User: The target is YhbY, a bacterial RNA-binding protein involved in ribosome assembly. Where does this 94-residue minibinder sit on it?

Target: MYLAGKEARHLRGLGHHLSPLVMIGKDGVTDNLTAALEAVLTAHELVKVKIQDGCPFAREEAAELLAQKTKSRIAQIIGKTFLLFRENKEQKEDKKIKLPKGK

Starting binder: SEEDERLARRILEFLQSEEVKEIFRELRKSGKVTREAQYEAEGKFMELFEKRFGDEVDGSAFLPRIDEDGDITLALMVQLRSGTALDFTKTYPN

Structure prediction before any mutation:
């Protein structure tokens, strides 16, 4: 579920400038939000999610639940955001995110 | 609900606005669209959307795609506070 070491550091670097394409509000983690996150993960592999004010989930709780539901891994939790990573093996080679060896 | 319908119309008008069209025109000016250019366009869009609708929507997801002709198709899912989910699709021709 959680990435660590070299892999996490690499993804945090890539994710630093990403805008959060997915935002979680007061209704928390809904089926519609999860379905939308699936589409974004397929297209981008690395996605920043923002937790808005009023969300009933703690940031770790939301990140873990969404990672479980989407079968993605958590690269970072910081402030009101977290980074999710899921390899898309069908993605074009020039768009794939390559992780460093050894984790 | 009637409140949901008014919000949906406002979002649609926003997607048709010159502000949004300019974001995608700028993206295409660079010739081949780079990853950095796409990230910048996505950031500009999310900044505008959050500013206009951030207090009125419960959740959102945003995914632009660029086809081989340079057309941009935006998929936007919005979760309203009522529990209603709206899906918007808009194409910005080259």
């Amino acid at each position: 579920m959680y990435l660590a070491g070299k892999e996490a550091r690499h993804l945090r670097g890539l994710g630093h400038h990403l805008s959060p394409l997915v935002m979680i509000g007061k209704d928390g983690v809904t089926d519609n939000l999860t379905a939308a996150l699936e589409a974004v993960l397929t297209a981008h592999e690395l996605v920043k999610v923002k937790i808005q004010d009023g969300c009933p989930f703690a940031r770790e709780e939301a990140a873990e639940l969404l990672a479980q539901k989407t079968k993605s891994r958590i690269a970072q939790i910081i402030g009101k955001t977290f980074l999710l990573f899921r390899e898309n093996k069908e993605q074009k080679e020039d768009k794939k995110i390559k992780l460093p060896k050894g984790k | 609900s009637e409140e949901d319908e008014r919000l949906a119309r406002r979002i649609l008008e926003f997607l048709q606005s010159e502000e949004v069209k300019e974001i995608f025109r700028e993206l295409r000016k660079s010739g081949k669209v780079t990853r950095e250019a796409q990230y910048e366009a996505e950031g500009k869009f999310m900044e505008l959307f959050e500013k206009r609708f951030g207090d009125e929507v419960d959740g959102s997801a945003f995914l632009p795609r660029i086809d081989e002709d340079g057309d941009i198709t935006l998929a936007l899912m919005v979760q309203l506070r009522s529990g209603t989910a709206l899906d918007f699709t808009k194409t910005y021709p080259n």

Expert: It lies along an exposed strand and the neighbouring loops and helix. All structures and outcomes here are computed predictions, not measurements.

User: Before I order E42K/G59A, does it hurt binding?

Expert: No, it's predicted to be essentially neutral, so the starting binder remains the working design. In binder helix 3, Lys42 keeps glutamate's contacts with target Leu21 and His44 despite the reversed charge. Ala59, like glycine, only grazes the target.

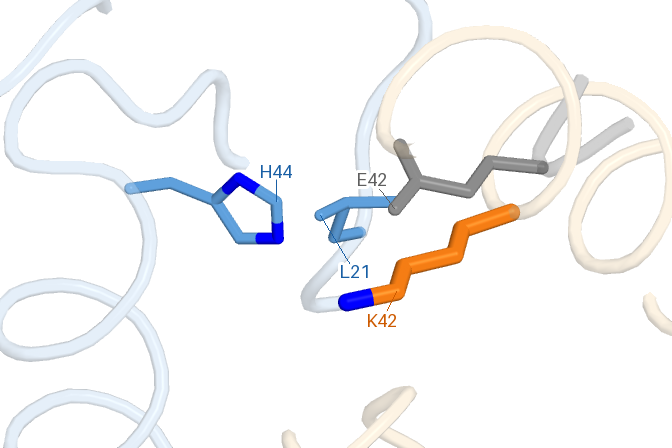
E42K beside target Leu21 and His44, with the old side chain gray, the new one orange and target residues blue. The close-ups each come from a single predicted structure, whose polar contacts are dashed; the text goes by what most predictions agree on, which may be fewer bonds.

User: Would you keep Q38L/V57A or drop it?

Expert: Predicted binding doesn't shift, so the working design stays. Binder residue 38 only skims target His44 either way, and loop residue 57 makes no lasting contact.

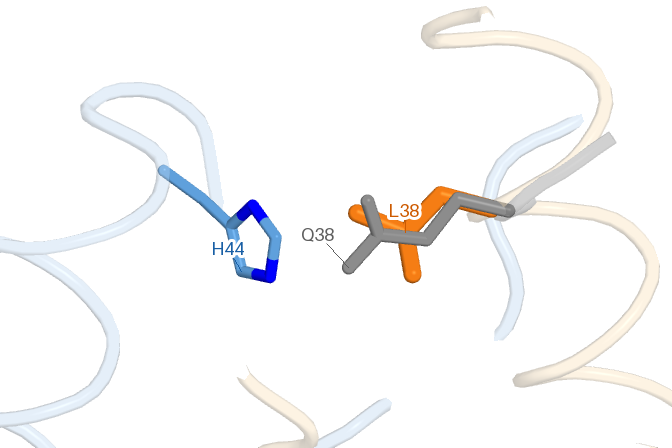
Q38L near target His44.

User: Claim: E42H/M46L binds better than the working design. Agree?

Expert: Agree, it's predicted to bind better and becomes the working design. In helix 3, His42 still touches target Leu21 but loses the hydrogen bond to His44. Leu46 shifts from target Met23 to Ser19 and Leu21, perhaps a snugger hydrophobic fit, though neither substitution is tested alone.

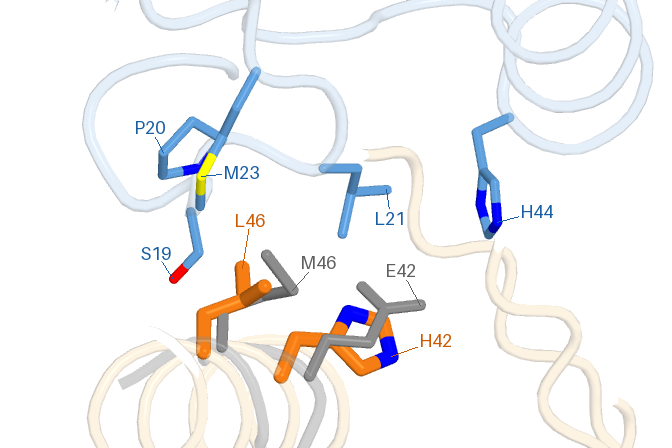
E42H/M46L with target Ser19, Leu21, Met23 and His44.

User: Does D58S/P64M hurt binding?

Expert: Yes, predicted binding suffers badly. In binder strand 1, Ser58 removes a negative charge beside target Asp27 and hydrogen-bonds to it, which looks favorable. But loop residue Met64 loses proline's backbone hydrogen bond to target His44, and binder Leu63 leaves the target helix. Proline's rigidity may hold that loop in place.

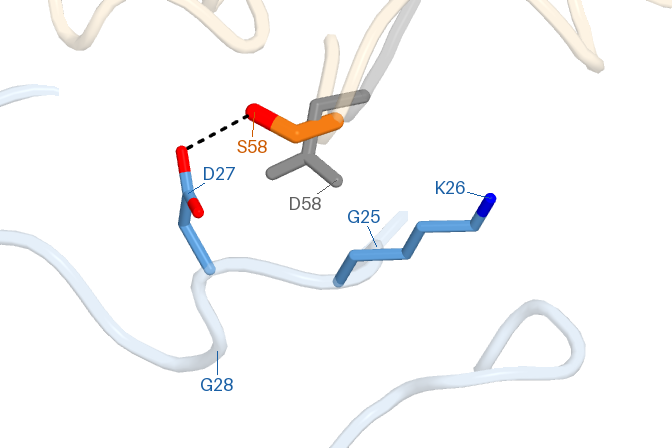
D58S beside target Gly25, Lys26 and Asp27.

User: Keep or drop Y39R/H42Q/E50A/L63M?

Expert: Drop it; predicted binding is far worse, with no reliable placement of the binder. Previously, binder Tyr39 met target Leu18, His42 met Leu21, and Leu63 met Ala39 and Val40, while Glu50 was marginal. Disturbing several hydrophobic contacts together may explain it.

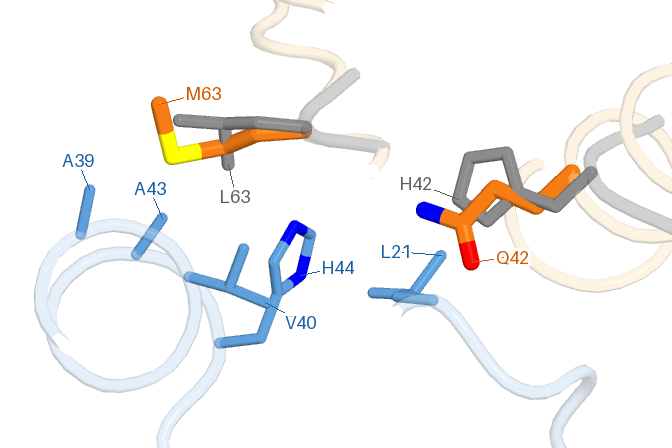
L63M and H42Q with target Leu21, Ala39, Val40 and His44.

User: Claim: S60E/Q79L is the better binder. Agree?

Expert: Disagree; it's predicted to be much worse, and the docking is again uncertain. Binder Ser60 had paired backbones with target Met23, while Gln79 in strand 2 brushed target Thr30 and Asn32. A larger, charged glutamate may disrupt the pairing, but leucine could also be responsible.

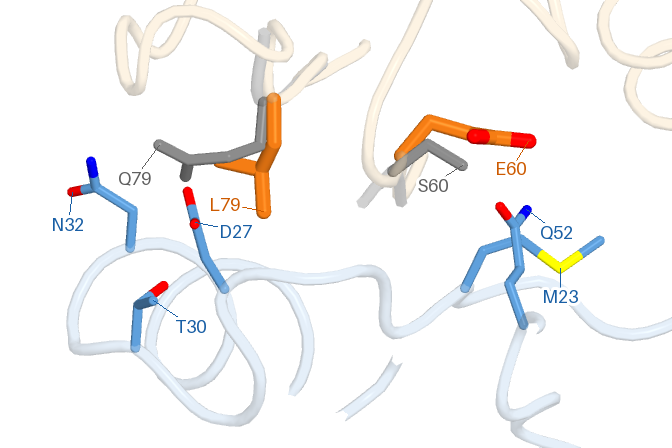
S60E/Q79L with target Met23, Asp27, Thr30 and Asn32.

User: Before I order Q38V/D58S/S60A/F62V, does it hurt binding?

Expert: No, it's predicted to help greatly, and this becomes the working design. Binder Ser58 pairs with target Gly25 and hydrogen-bonds to Asp27. Ala60 and Val62 preserve the backbone bonds to target Met23 and Leu21, while Val38 makes no contact. Compact side chains and less repulsion plausibly favor strand pairing, though the credit is shared. Ser58's presence here points to P64M as the earlier problem.

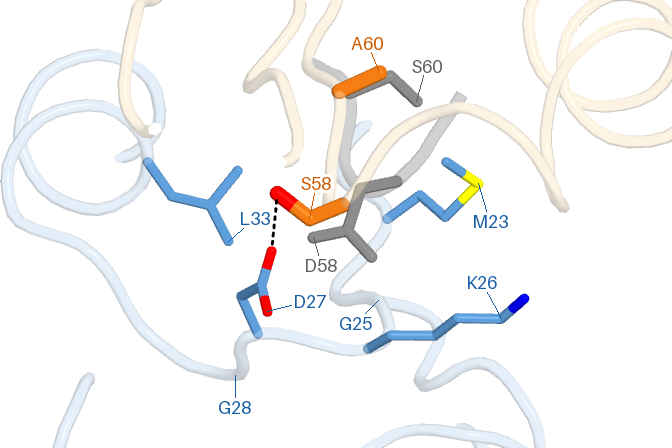
D58S and S60A with target Met23, Gly25, Lys26 and Asp27.

User: Would you keep R28Q/R81L?

Expert: Predicted binding is about the same, so the working design stands. Binder residue 28 is off the interface. Loop residue Leu81 gives up arginine's salt bridge with target Asp27 but also its repulsion from Lys26, and these may cancel.

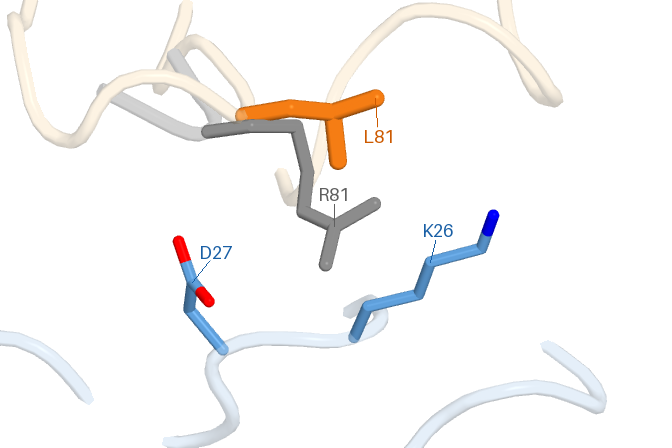
R81L beside target Lys26 and Asp27.

User: Claim: L46P/Q79N improves on the working design. Agree?

Expert: Disagree; predicted binding falls sharply. Binder Pro46 loses leucine's close fit against target Leu21 and Val22, and probably distorts helix 3. The shorter Asn79 touches target Asn32 but loses glutamine's hydrogen bonds to it and Thr30. Either could be costly.

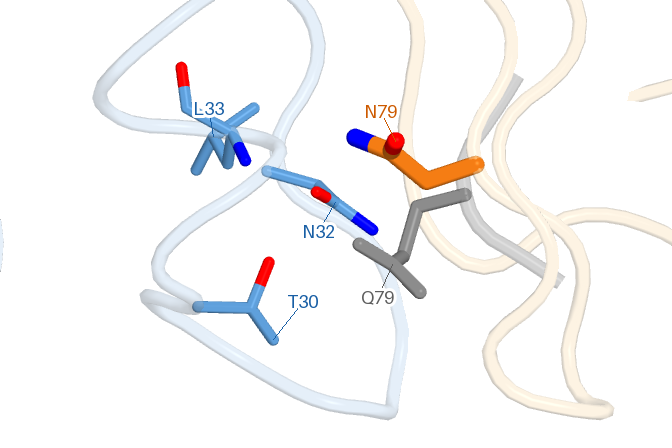
Q79N with target Thr30, Asn32 and Leu33.

User: Does E40D/H42E hurt binding?

Expert: No, the prediction is roughly level, and the working design is unchanged. In helix 3, Asp40 loses glutamate's contacts with target Leu18 and Ser19, while Glu42 regains the hydrogen bond to His44. They may offset each other, or both matter little.

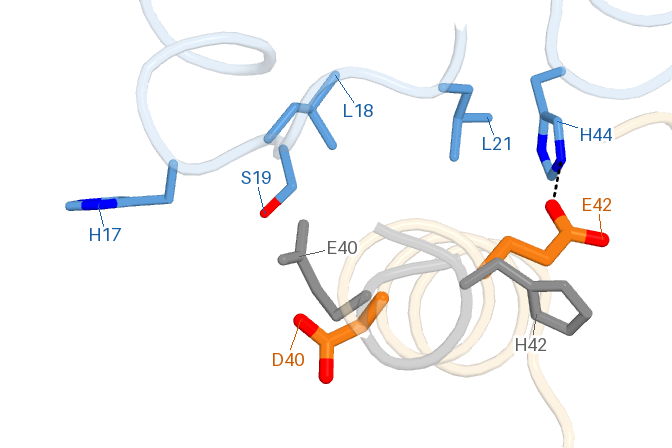
E40D/H42E with target Leu18, Ser19, Leu21 and His44.

User: Keep or drop L63W/Q79Y?

Expert: Drop it; predicted binding suffers. Binder Trp63 adds target Ala36 to leucine's contacts with Ala39 and Val40. Tyr79 trades glutamine's hydrogen bonds for ones to the backbone of target Asn32 and Leu33. Contacts slip elsewhere, so the bulky rings may displace the binder.

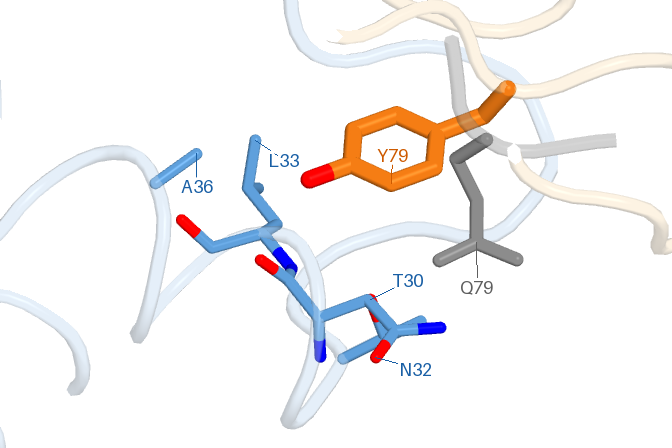
Q79Y with target Thr30, Asn32, Leu33 and Ala36.

User: Claim: R35I/R81T binds better. Agree?

Expert: Disagree; it's predicted to be about equal, so it isn't carried forward. In helix 3, Ile35 rests against target His44, giving up arginine's hydrogen bond to Ala43 and its like-charge contact with Lys95. Thr81 still touches target Lys26 but loses the Asp27 salt bridge. Neither arginine seems essential.

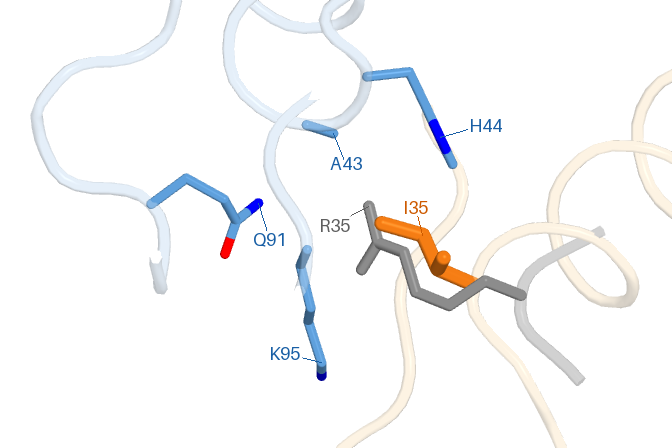
R35I with target Ala43, His44 and Lys95.

User: Before I order E40T/G43Y/V62I/A85Q, does it hurt binding?

Expert: Yes, the predicted loss is large. Binder Thr40 loses the hydrogen bonds to target Ser19. Tyr43 puts a ring against target Ser19 and Pro20 where glycine left room, possibly wedging helix 3 away. Ile62 and Gln85 retain their predecessors' contacts with target Leu21 and Asn32. No single cause is isolated.

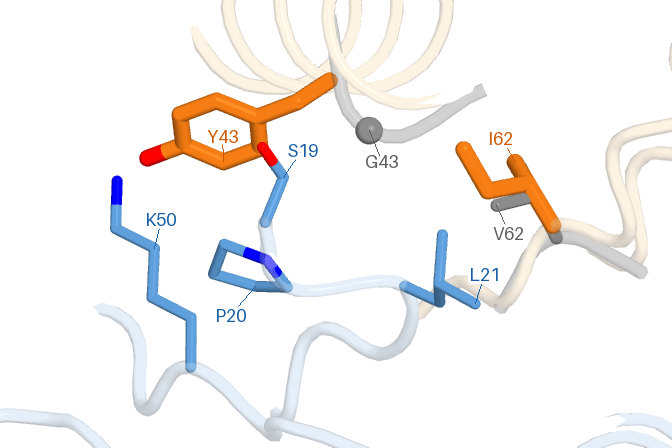
G43Y and V62I with target Ser19, Pro20 and Leu21.

User: Would you keep F24I/L80F?

Expert: Keep it; predicted binding improves, making it the working design. Direct contacts don't explain why: residue 24 in binder helix 2 stays off the interface, and residue 80 in strand 2 hardly reaches target Asp27. The binder's core may be repacking.

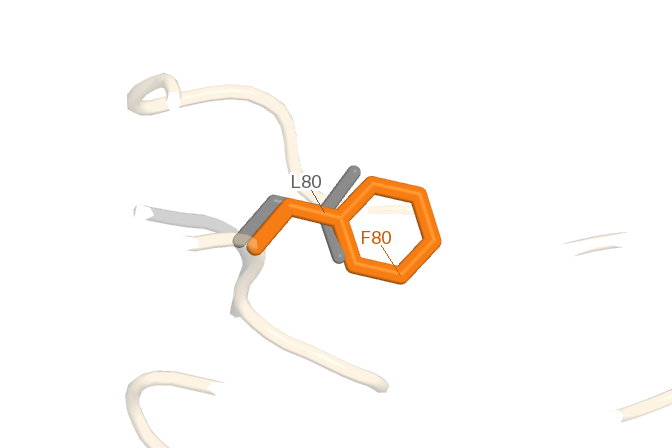
L80F, with no target residue close enough to draw.

User: Claim: E50K/S58N beats the working design. Agree?

Expert: Disagree; it's predicted to bind worse. In helix 3, binder Glu50 had a salt bridge with target Lys50 and a hydrogen bond to Gln52. Lysine loses both and brings like charges together. Asn58 keeps serine's contacts with target Gly25 and Asp27, so the charge reversal is the likelier cause.

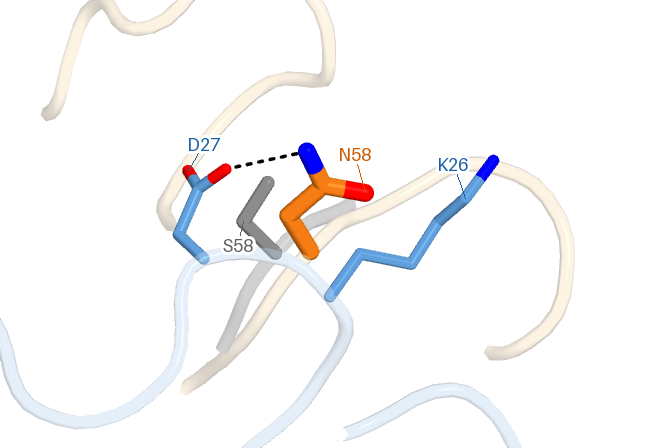
S58N beside target Lys26 and Asp27.

User: Does Y39L/P64L hurt binding?

Expert: Yes, it's predicted to be far weaker. Binder Leu39 still touches target Leu18 and His44, but loses tyrosine's Leu21 contact and hydrogen bonds to the Ser19 and Lys48 backbones. Leu64 loses proline's seat on target Ala39, Val40 and Ala43. Both losses could matter.

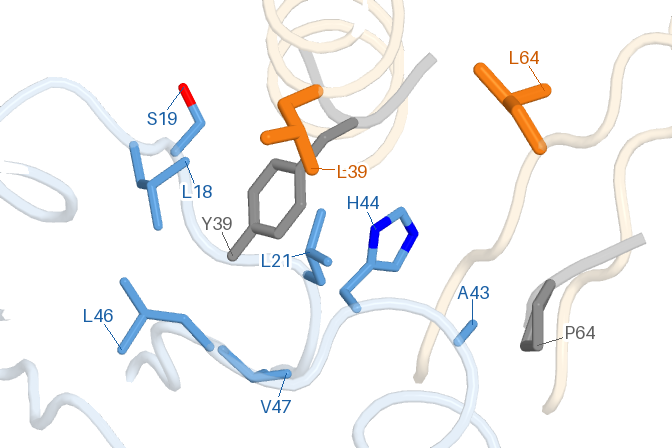
Y39L/P64L with target Leu18, Ser19, Leu21, Ala43 and His44.

User: Which design is best overall, and what does this target want?

Expert: The best carries F24I/Q38V/E42H/M46L/D58S/S60A/F62V/L80F. It has a confidently modelled interface and is predicted to bind far better than the start.

Final binder: SEEDERLARRILEFLQSEEVKEIIRELRKSGKVTREAVYEAHGKFLELFEKRFGDEVSGAAVLPRIDEDGDITLALMVQFRSGTALDFTKTYPN

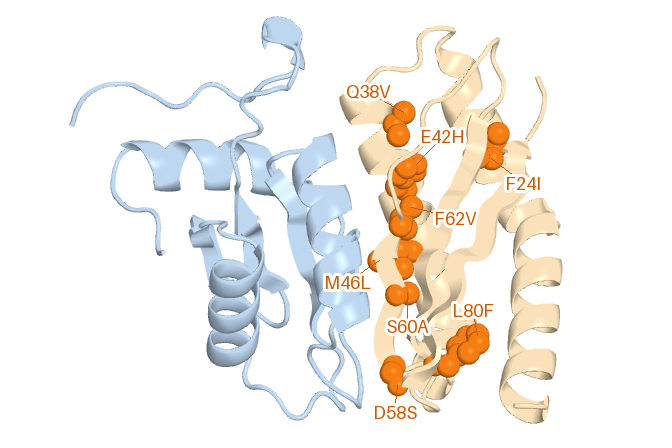
The final complex, with the target pale blue, the binder pale orange and side chains that differ from the start as orange spheres.

The predictions favor a binder strand paired with target Gly25, Met23 and Leu21, with a small, neutral hydrogen-bonding residue at binder position 58 and compact side chains at 60 and 62. On helix 3, they favor Tyr39 for its ring and hydroxyl, hydrophobic Leu46 against target Leu21 and Val22, and acidic Glu50 facing target Lys50. Binder Leu63 and Pro64 supply nonpolar contact with the target helix, and Gln79 reaches target Thr30 and Asn32. Binder positions 35, 38, 42 and 81 look more tolerant.

Because substitutions come in groups, the cautions are inferences. The predictions disfavor replacing binder Tyr39, Pro64 or Gln79, and placing proline at 46, positive charge at 50, glutamate at 60 or large rings at 43 and 63.